# An antibody Fv against peptide methionine sulfoxide reductase

The target was a peptide methionine sulfoxide reductase from Alphaproteobacteria, or possibly one domain of it.

Target sequence: MNAFLDALDRLPVGYSEGLYRGTRWAVTLSASSDERRRWLWGEELGGAGRVSFNLYMLESGPALRPCEMPAEDVVAFVLGYEPEDAQPAEAVR

Its site was a face of strands bearing aromatic and charged side chains, bordered by loops. The binder was an antibody Fv with a heavy chain (HC) and a light chain (LC).

Starting design: VH: EVQLVESGGGLVQPGGSLRLSCAASGFTFSRYYMNWVRQAPGKGLEWVSYISGLGLFIYYADSVKGRFTISRDNAKNSLYLQMNSLRAEDTAVYYCARDDLAGAVYKGLDHWGQGTLVTVSS VL: DIQLTQSPSSLSASVGDRVTITCQASQDDEGVLNWYQQKPGKAPKLLIYDASNLYTGVPSRFSGSGSGTDFTFTISSLQPEDIATYYCQQSEPFRIYTFGGGTKVEIK

Co-folded model of the target and the binder:
Amino acid sequence: MNAFLDALDRLPVGYSEGLYRGTRWAVTLSASSDERRRWLWGEELGGAGRVSFNLYMLESGPALRPCEMPAEDVVAFVLGYEPEDAQPAEAVR
Amino acid sequence: EVQLVESGGGLVQPGGSLRLSCAASGFTFSRYYMNWVRQAPGKGLEWVSYISGLGLFIYYADSVKGRFTISRDNAKNSLYLQMNSLRAEDTAVYYCARDDLAGAVYKGLDHWGQGTLVTVSS
Amino acid sequence: DIQLTQSPSSLSASVGDRVTITCQASQDDEGVLNWYQQKPGKAPKLLIYDASNLYTGVPSRFSGSGSGTDFTFTISSLQPEDIATYYCQQSEPFRIYTFGGGTKVEIK
Repeated sequence: MNAFLDALDRLPVGYSEGLYRGTRWAVTLSASSDERRRWLWGEELGGAGRVSFNLYMLESGPALRPCEMPAEDVVAFVLGYEPEDAQPAEAVR
Repeated sequence: EVQLVESGGGLVQPGGSLRLSCAASGFTFSRYYMNWVRQAPGKGLEWVSYISGLGLFIYYADSVKGRFTISRDNAKNSLYLQMNSLRAEDTAVYYCARDDLAGAVYKGLDHWGQGTLVTVSS
Repeated sequence: DIQLTQSPSSLSASVGDRVTITCQASQDDEGVLNWYQQKPGKAPKLLIYDASNLYTGVPSRFSGSGSGTDFTFTISSLQPEDIATYYCQQSEPFRIYTFGGGTKVEIK
């Protein structure tokens, strides 16, 4: 859990593109206004790989909620994803 | 500016099909989840479906599962809703809406189109 | 599935009145609760996100509060242009979304 949270804290907030296991991914890390609820979703560019989870910082401690996938896959993704280009979501004019 | 324009509504018999379109402009379409939300005449808002930026995550309301298919074509900046096996209770204005999950702070459905009317009547 | 119950379903108030609308979730699912305004014949607009934060360009007379299952939306001084139906909406990203039944606000 600590290594996962440390790796997650180093990821770009908002939209980024990067590498995971040799393929390119589009990843977004978003949060609630108080940053106690975080959501990550990732989609493999040109492939079918996907990852998503909710993370809630509860009084009882961190609660990781994978979206229809094993928790170990979510952890592996966050530990292994290497962002190449951090591009926060924009308000378009 | 962000613009969303729905089209494809009309009159259809029960059991029929329609395909709705939403043309998007003014933002990087592939970065955003997109939603369909409907409103029956004189009634409240009902969420129908959403689709992720590259289309790998898709979710439906129970009321439309198995009958409706959401899709997108990012090269055309377009969102679609294929509606099959239509019922009288599907009569509604259908809105497309942008989901601001791409932001650092999530803000919900921040931009909406003006809607397209679907009438299902014998 | 979350159900959202708004109260009241409709109300009438005078210009300048304080208006309060409540939204109650059937359970706390840790989602984001938002408030939308829909004027007659128009598409909805986002007013408040994550219970209490004003969306860009929204007048400061609008506010929201609450957490868990109990949420409140307030117009501190009702204006004629605030005639609309107001909806709460629960978003839990990567799950289903749910709207409340709406509250129609009219001027006496």

Numbering runs sequentially along each chain, and residues without an HC or LC label belong to the target. All structures and outcomes here were computed, and none was measured. Each mutant was built on, and compared with, the best design so far, called the baseline.

## The S33 loop and the E43 strand

The first mutant, LC D50G with LC P93L, underperformed in silico. LC D50 had hydrogen-bonded to S33 and formed a salt bridge with R37, whereas glycine made no steady contact. Leucine at LC 93 lay against W39 as proline had. Nearby links from LC E30 to R65 and LC G31 to R37 also broke, so lost polar anchoring was a plausible cause.

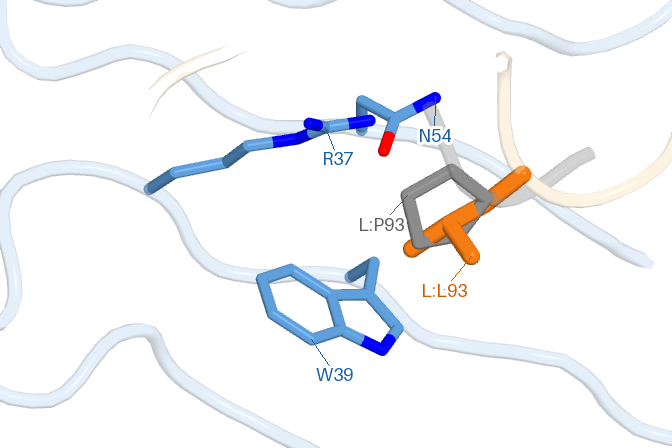
LC P93L near R37, W39 and N54, with the old side chain gray, the new one orange and target residues blue. These views use one predicted model apiece and draw its polar contacts as dashes; a bond that most other predictions lack is treated as absent in the text.

HC L56K with HC A104D was predicted to be deleterious. Lysine kept leucine's backbone bonds to E43 and R50 and added hydrogen bonds to the backbone of E44 and G47. Aspartate preserved alanine's contacts with V13 and A31. The contacts did not explain the decline, though a charge beside nonpolar V13 may have been costly.

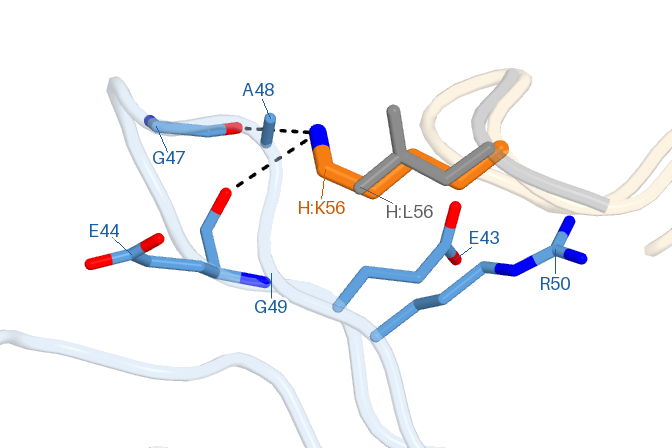
HC L56K with E43, E44, G47, A48, G49 and R50.

Pairing HC L54N with HC Y106I underperformed in silico. Polar asparagine still bonded to E43 but gave up leucine's hydrophobic contact with L45. Isoleucine rested against S30 and W39, without the backbone hydrogen bonds that HC Y106 had made to S30 and A31. Either loss could have mattered.

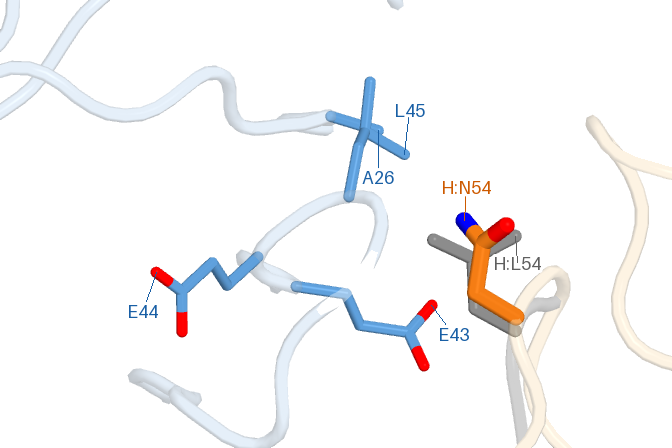
HC L54N beside A26, E43, E44 and L45.

## The tryptophan face and the S30–A31 edge

HC F57L with LC F94I was predicted to be neutral, and the baseline stood. Leucine traded contact with E43 for W41 while staying on R50 and S52. Isoleucine retained W39, W41, S52 and C67 but no longer reached L40 or F53, and the LC E30 salt bridge to R65 disappeared. Smaller hydrophobic side chains apparently sufficed in this combination.

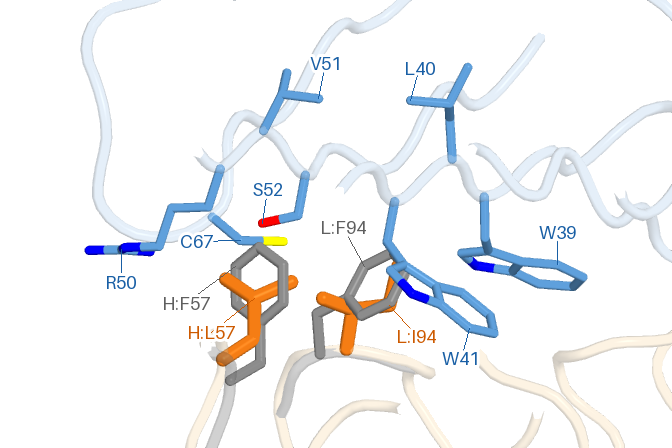
LC F94I and HC F57L among W39, L40, W41, R50, V51, S52 and C67.

The mutant carrying HC R31S and HC Y106T underperformed by a wide margin in silico. Serine still touched Y15 but lost the long arginine's hydrogen bond to Q87. Threonine kept the backbone pairing with A31 and met W39, but dropped the bond to S30.

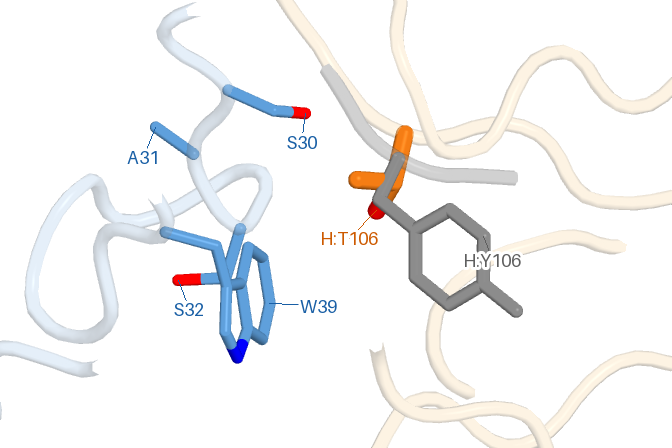
HC Y106T near S30, A31, S32 and W39.

HC G55K with HC Y106I was predicted to be strongly deleterious. The glycine backbone had hydrogen-bonded to E43, which lysine only grazed despite its complementary charge. Isoleucine again exchanged the bonds to S30 and A31 for packing. Glycine may have allowed a loop shape that lysine could not easily adopt.

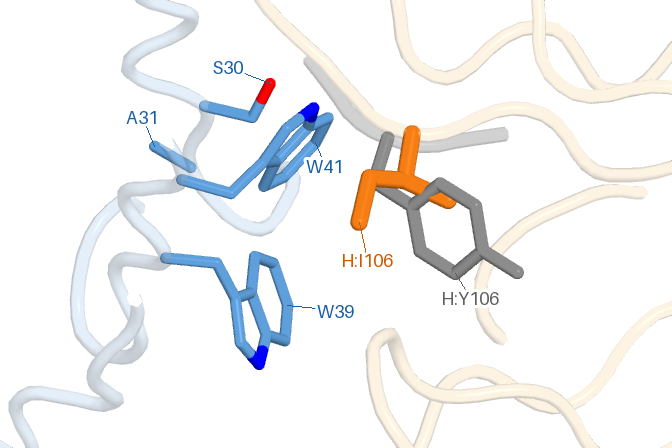
HC Y106I with S30, A31, W39 and W41.

HC R98T with LC P93R performed about as well as the baseline in silico and was not kept. Neither residue at HC 98 had a steady target contact. Arginine at LC 93 gave up proline's packing on W39 and merely brushed W41, N54 and Y56, while LC F94 lost S52. Those contacts appeared dispensable here.

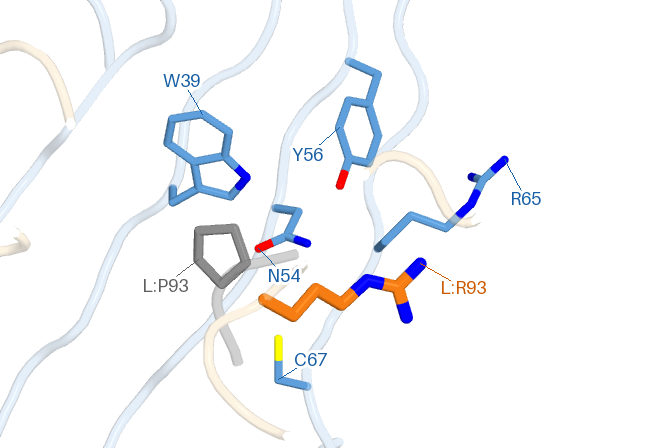
LC P93R near W39, N54, Y56, R65 and C67.

HC Y33Q with HC L101F outperformed the starting design in silico and became the baseline. Glutamine lay against W41 as tyrosine had. Leucine at HC 101 had only skimmed T28, S30 and W41, whereas phenylalanine packed against S30, W39 and W41. A broad ring probably covered the tryptophans better, although neither swap was tested alone. The gain came despite loss of the LC E30 salt bridge.

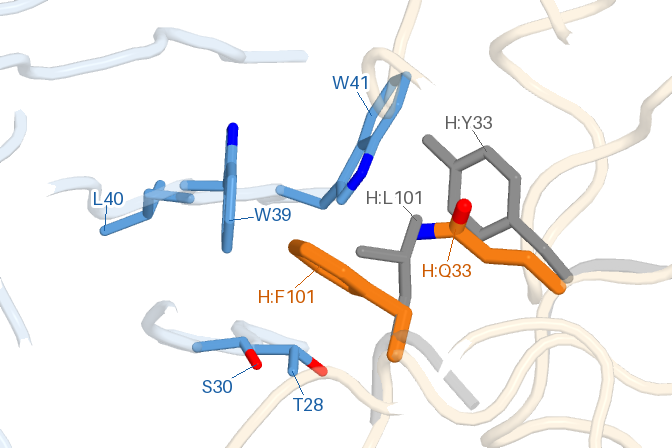
HC L101F and HC Y33Q against T28, S30, W39, L40 and W41.

Combining HC G53S with HC Y106E was predicted to be highly deleterious. Serine preserved glycine's backbone bond to E43, and glutamate kept the pairing with A31 but not the bond to S30. Neighbors also loosened: HC G103 lost its S30 bond, HC L56 its packing on R50, and HC F57 its contact with V51. The pattern suggested that both loops had shifted.

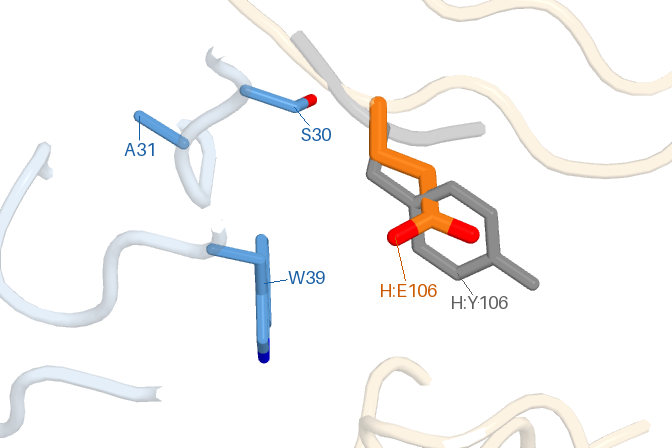
HC Y106E beside S30, A31 and W39.

## The strands around W41 and S52

HC F57V with HC Y106G underperformed severely in silico, and no reliable complex was modelled. In the baseline, HC F57 spanned W41, E43, R50, V51, S52 and M69, while HC Y106 bonded to S30 and A31. Removing both rings may have left too little support for the loops.

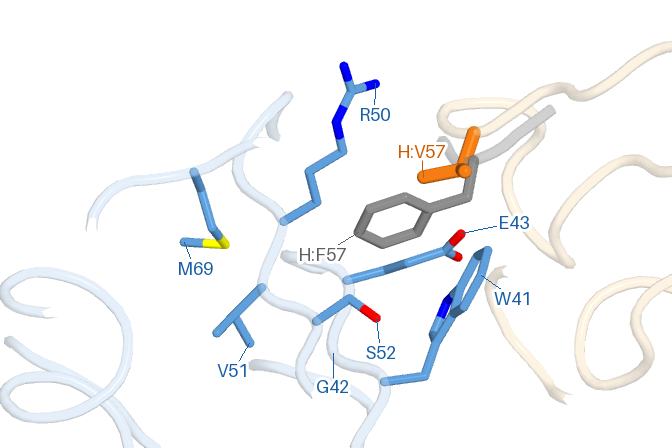
HC F57V near W41, G42, E43, R50, V51, S52 and M69.

HC L54M with HC F57Y was predicted to be strongly deleterious, again with an uncertain binding geometry. The swaps replaced a branched side chain on E43 and L45 with a flexible one, and added a hydroxyl to the ring spanning W41 and R50. Both were chemically conservative, but no dependable contacts were available to explain the result.

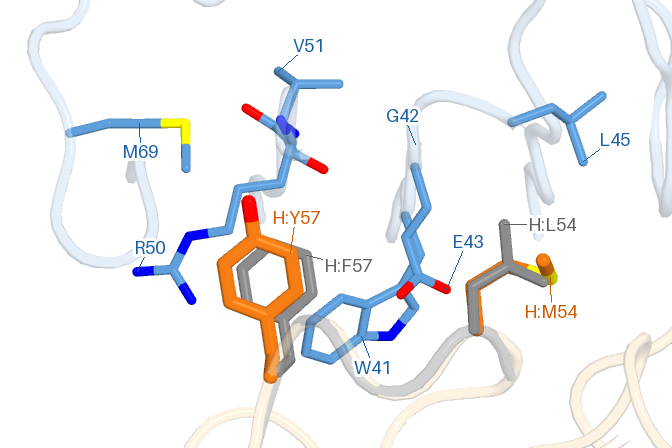
HC F57Y and HC L54M laid onto the earlier design's pose, with W41, E43, L45, R50, V51 and M69.

The mutant with HC F57L and LC V32L fell far below the baseline in silico. Leucine at HC 57 retained only W41 and R50, and leucine at LC 32 met W39 as valine had. HC L56 lost packing on R50 and HC A104 on V13, although the LC E30 salt bridge returned. Since HC F57L had earlier appeared in a neutral mutant, the extra bulk at LC 32 or the changed background may have been responsible.

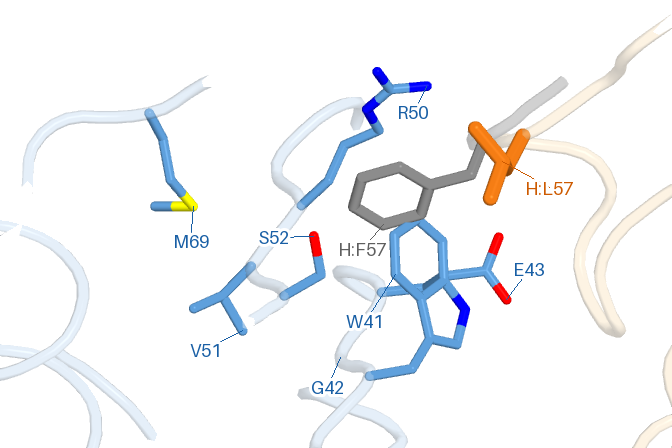
HC F57L with W41, G42, E43, R50, V51, S52 and M69.

HC F101Y with LC D50N was predicted to be severely deleterious, and its placement on the target was unresolved. One swap added a hydroxyl to the ring lying on S30, W39 and W41. The other removed the charge that paired with R37, from a residue also bonded to S33 and close to acidic D34. Either a buried hydroxyl or a lost salt bridge could have contributed.

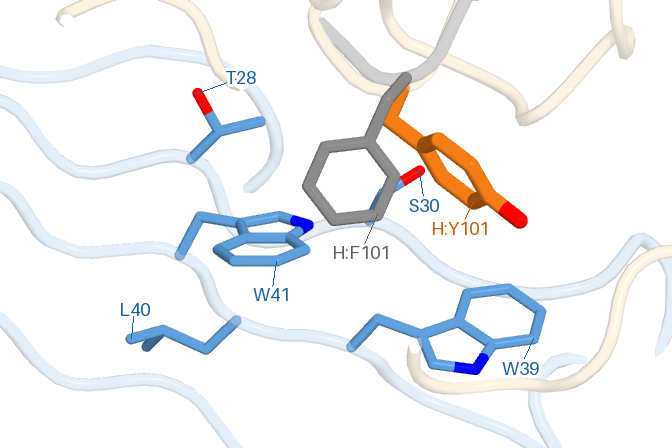
HC F101Y laid onto the earlier design's pose, with T28, S30, W39, L40 and W41.

HC Q33F with LC P93S outperformed the baseline in silico, and both swaps were carried forward. Phenylalanine took over glutamine's contact with W41, plausibly offering the indole a better nonpolar partner. Serine left W39 and only lightly touched N54 and Y56. The contacts alone did not show which swap helped.

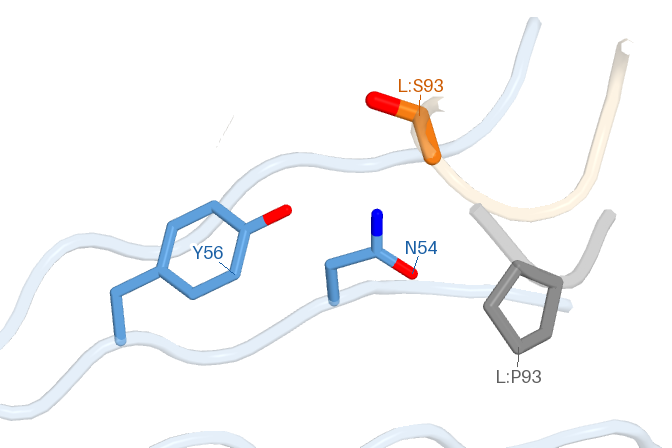
LC P93S near N54 and Y56, with the old binder laid onto the new pose.

## The loops at the rim

HC L56K with HC A102P was predicted to be beneficial and became the baseline. Lysine again added hydrogen bonds to the backbone of E44 and G47, whose carbonyl oxygens suit an ammonium group. Proline kept alanine's backbone bond with Y15 and may have stiffened its loop, while HC R31 regained its bond to Q87. The contrast with the earlier lysine mutant cast suspicion on HC A104D, though the backgrounds differed.

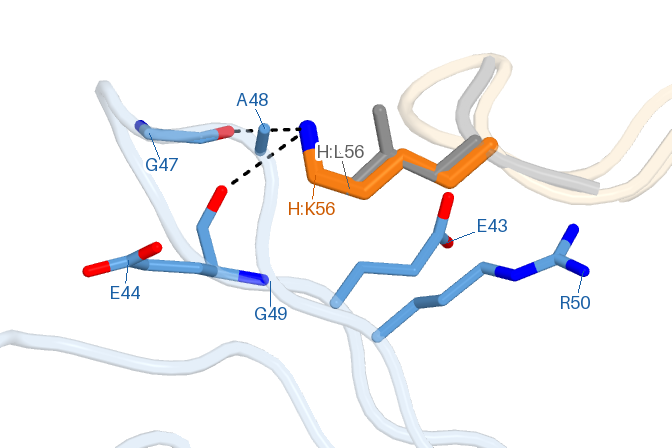
HC L56K among E43, E44, G47, A48, G49 and R50.

HC G53R with LC R95G underperformed markedly in silico. Where glycine had scarcely touched E43, arginine packed against Y15 and hydrogen-bonded to T28, W41 and E43. LC 95 lost only a faint contact with C67. The added contacts did not account for the decline, which may have reflected strain from replacing or introducing a glycine.

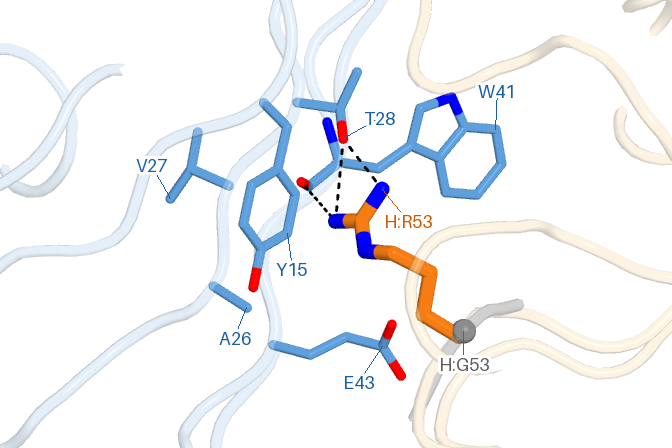
HC G53R with Y15, A26, V27, T28, W41 and E43.

HC Y59F with LC G31A was predicted to be neutral and was not retained. HC 59 stayed at the fringe near E68, and alanine turned a glancing contact with R37 into a backbone hydrogen bond. LC E30 gained packing on L58, while HC Y32 and LC D50 lost theirs on E90 and S33. These small changes may have cancelled out.

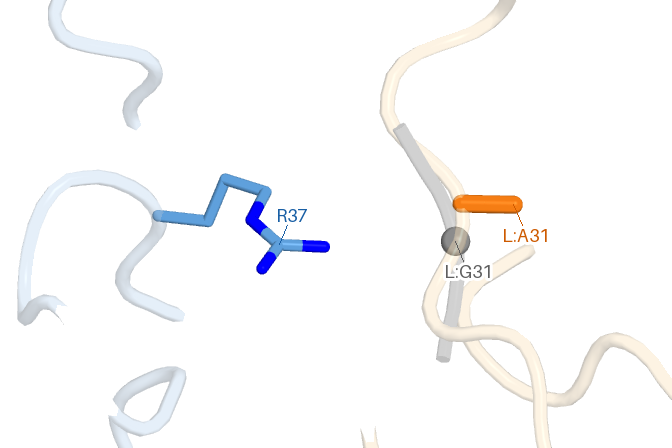
LC G31A beside R37.

## The whole interface

The best design carried HC Y33F, HC L56K, HC L101F, HC A102P and LC P93S. It far outperformed the start in silico, with a confidently modelled interface.

Final design: VH: EVQLVESGGGLVQPGGSLRLSCAASGFTFSRYFMNWVRQAPGKGLEWVSYISGLGKFIYYADSVKGRFTISRDNAKNSLYLQMNSLRAEDTAVYYCARDDFPGAVYKGLDHWGQGTLVTVSS VL: DIQLTQSPSSLSASVGDRVTITCQASQDDEGVLNWYQQKPGKAPKLLIYDASNLYTGVPSRFSGSGSGTDFTFTISSLQPEDIATYYCQQSESFRIYTFGGGTKVEIK

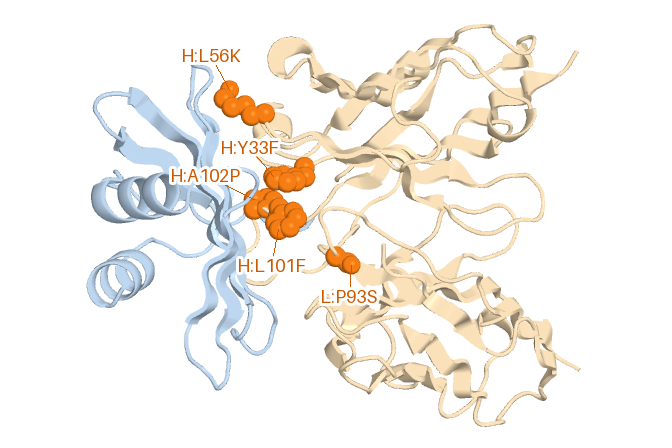
The final complex, with the target pale blue, the binder pale orange and side chains that differ from the start as orange spheres.

Because swaps came in pairs, the preferences at single positions remained inferences. The predictions favored nonpolar rings around W41, with phenylalanine at HC 33, 57 and 101, and a compact LC V32 on W39. They also favored a loop that gripped E43 through HC S52 and the backbone of HC 54 to 56, with leucine against L45 and lysine reaching the E44 and G47 backbone.

Elsewhere, the favored design used HC P102 to bond with Y15, HC R31 to reach Q87, small HC G103 and HC A104 along S30 and A31, and an acidic LC D50 at S33. HC Y106 was worth preserving, since every mutant that replaced it underperformed. The predictions likewise argued against replacing the glycines at HC 53 and 55, adding hydroxyls at HC 57 or 101, placing a charge against V13, or neutralizing LC D50.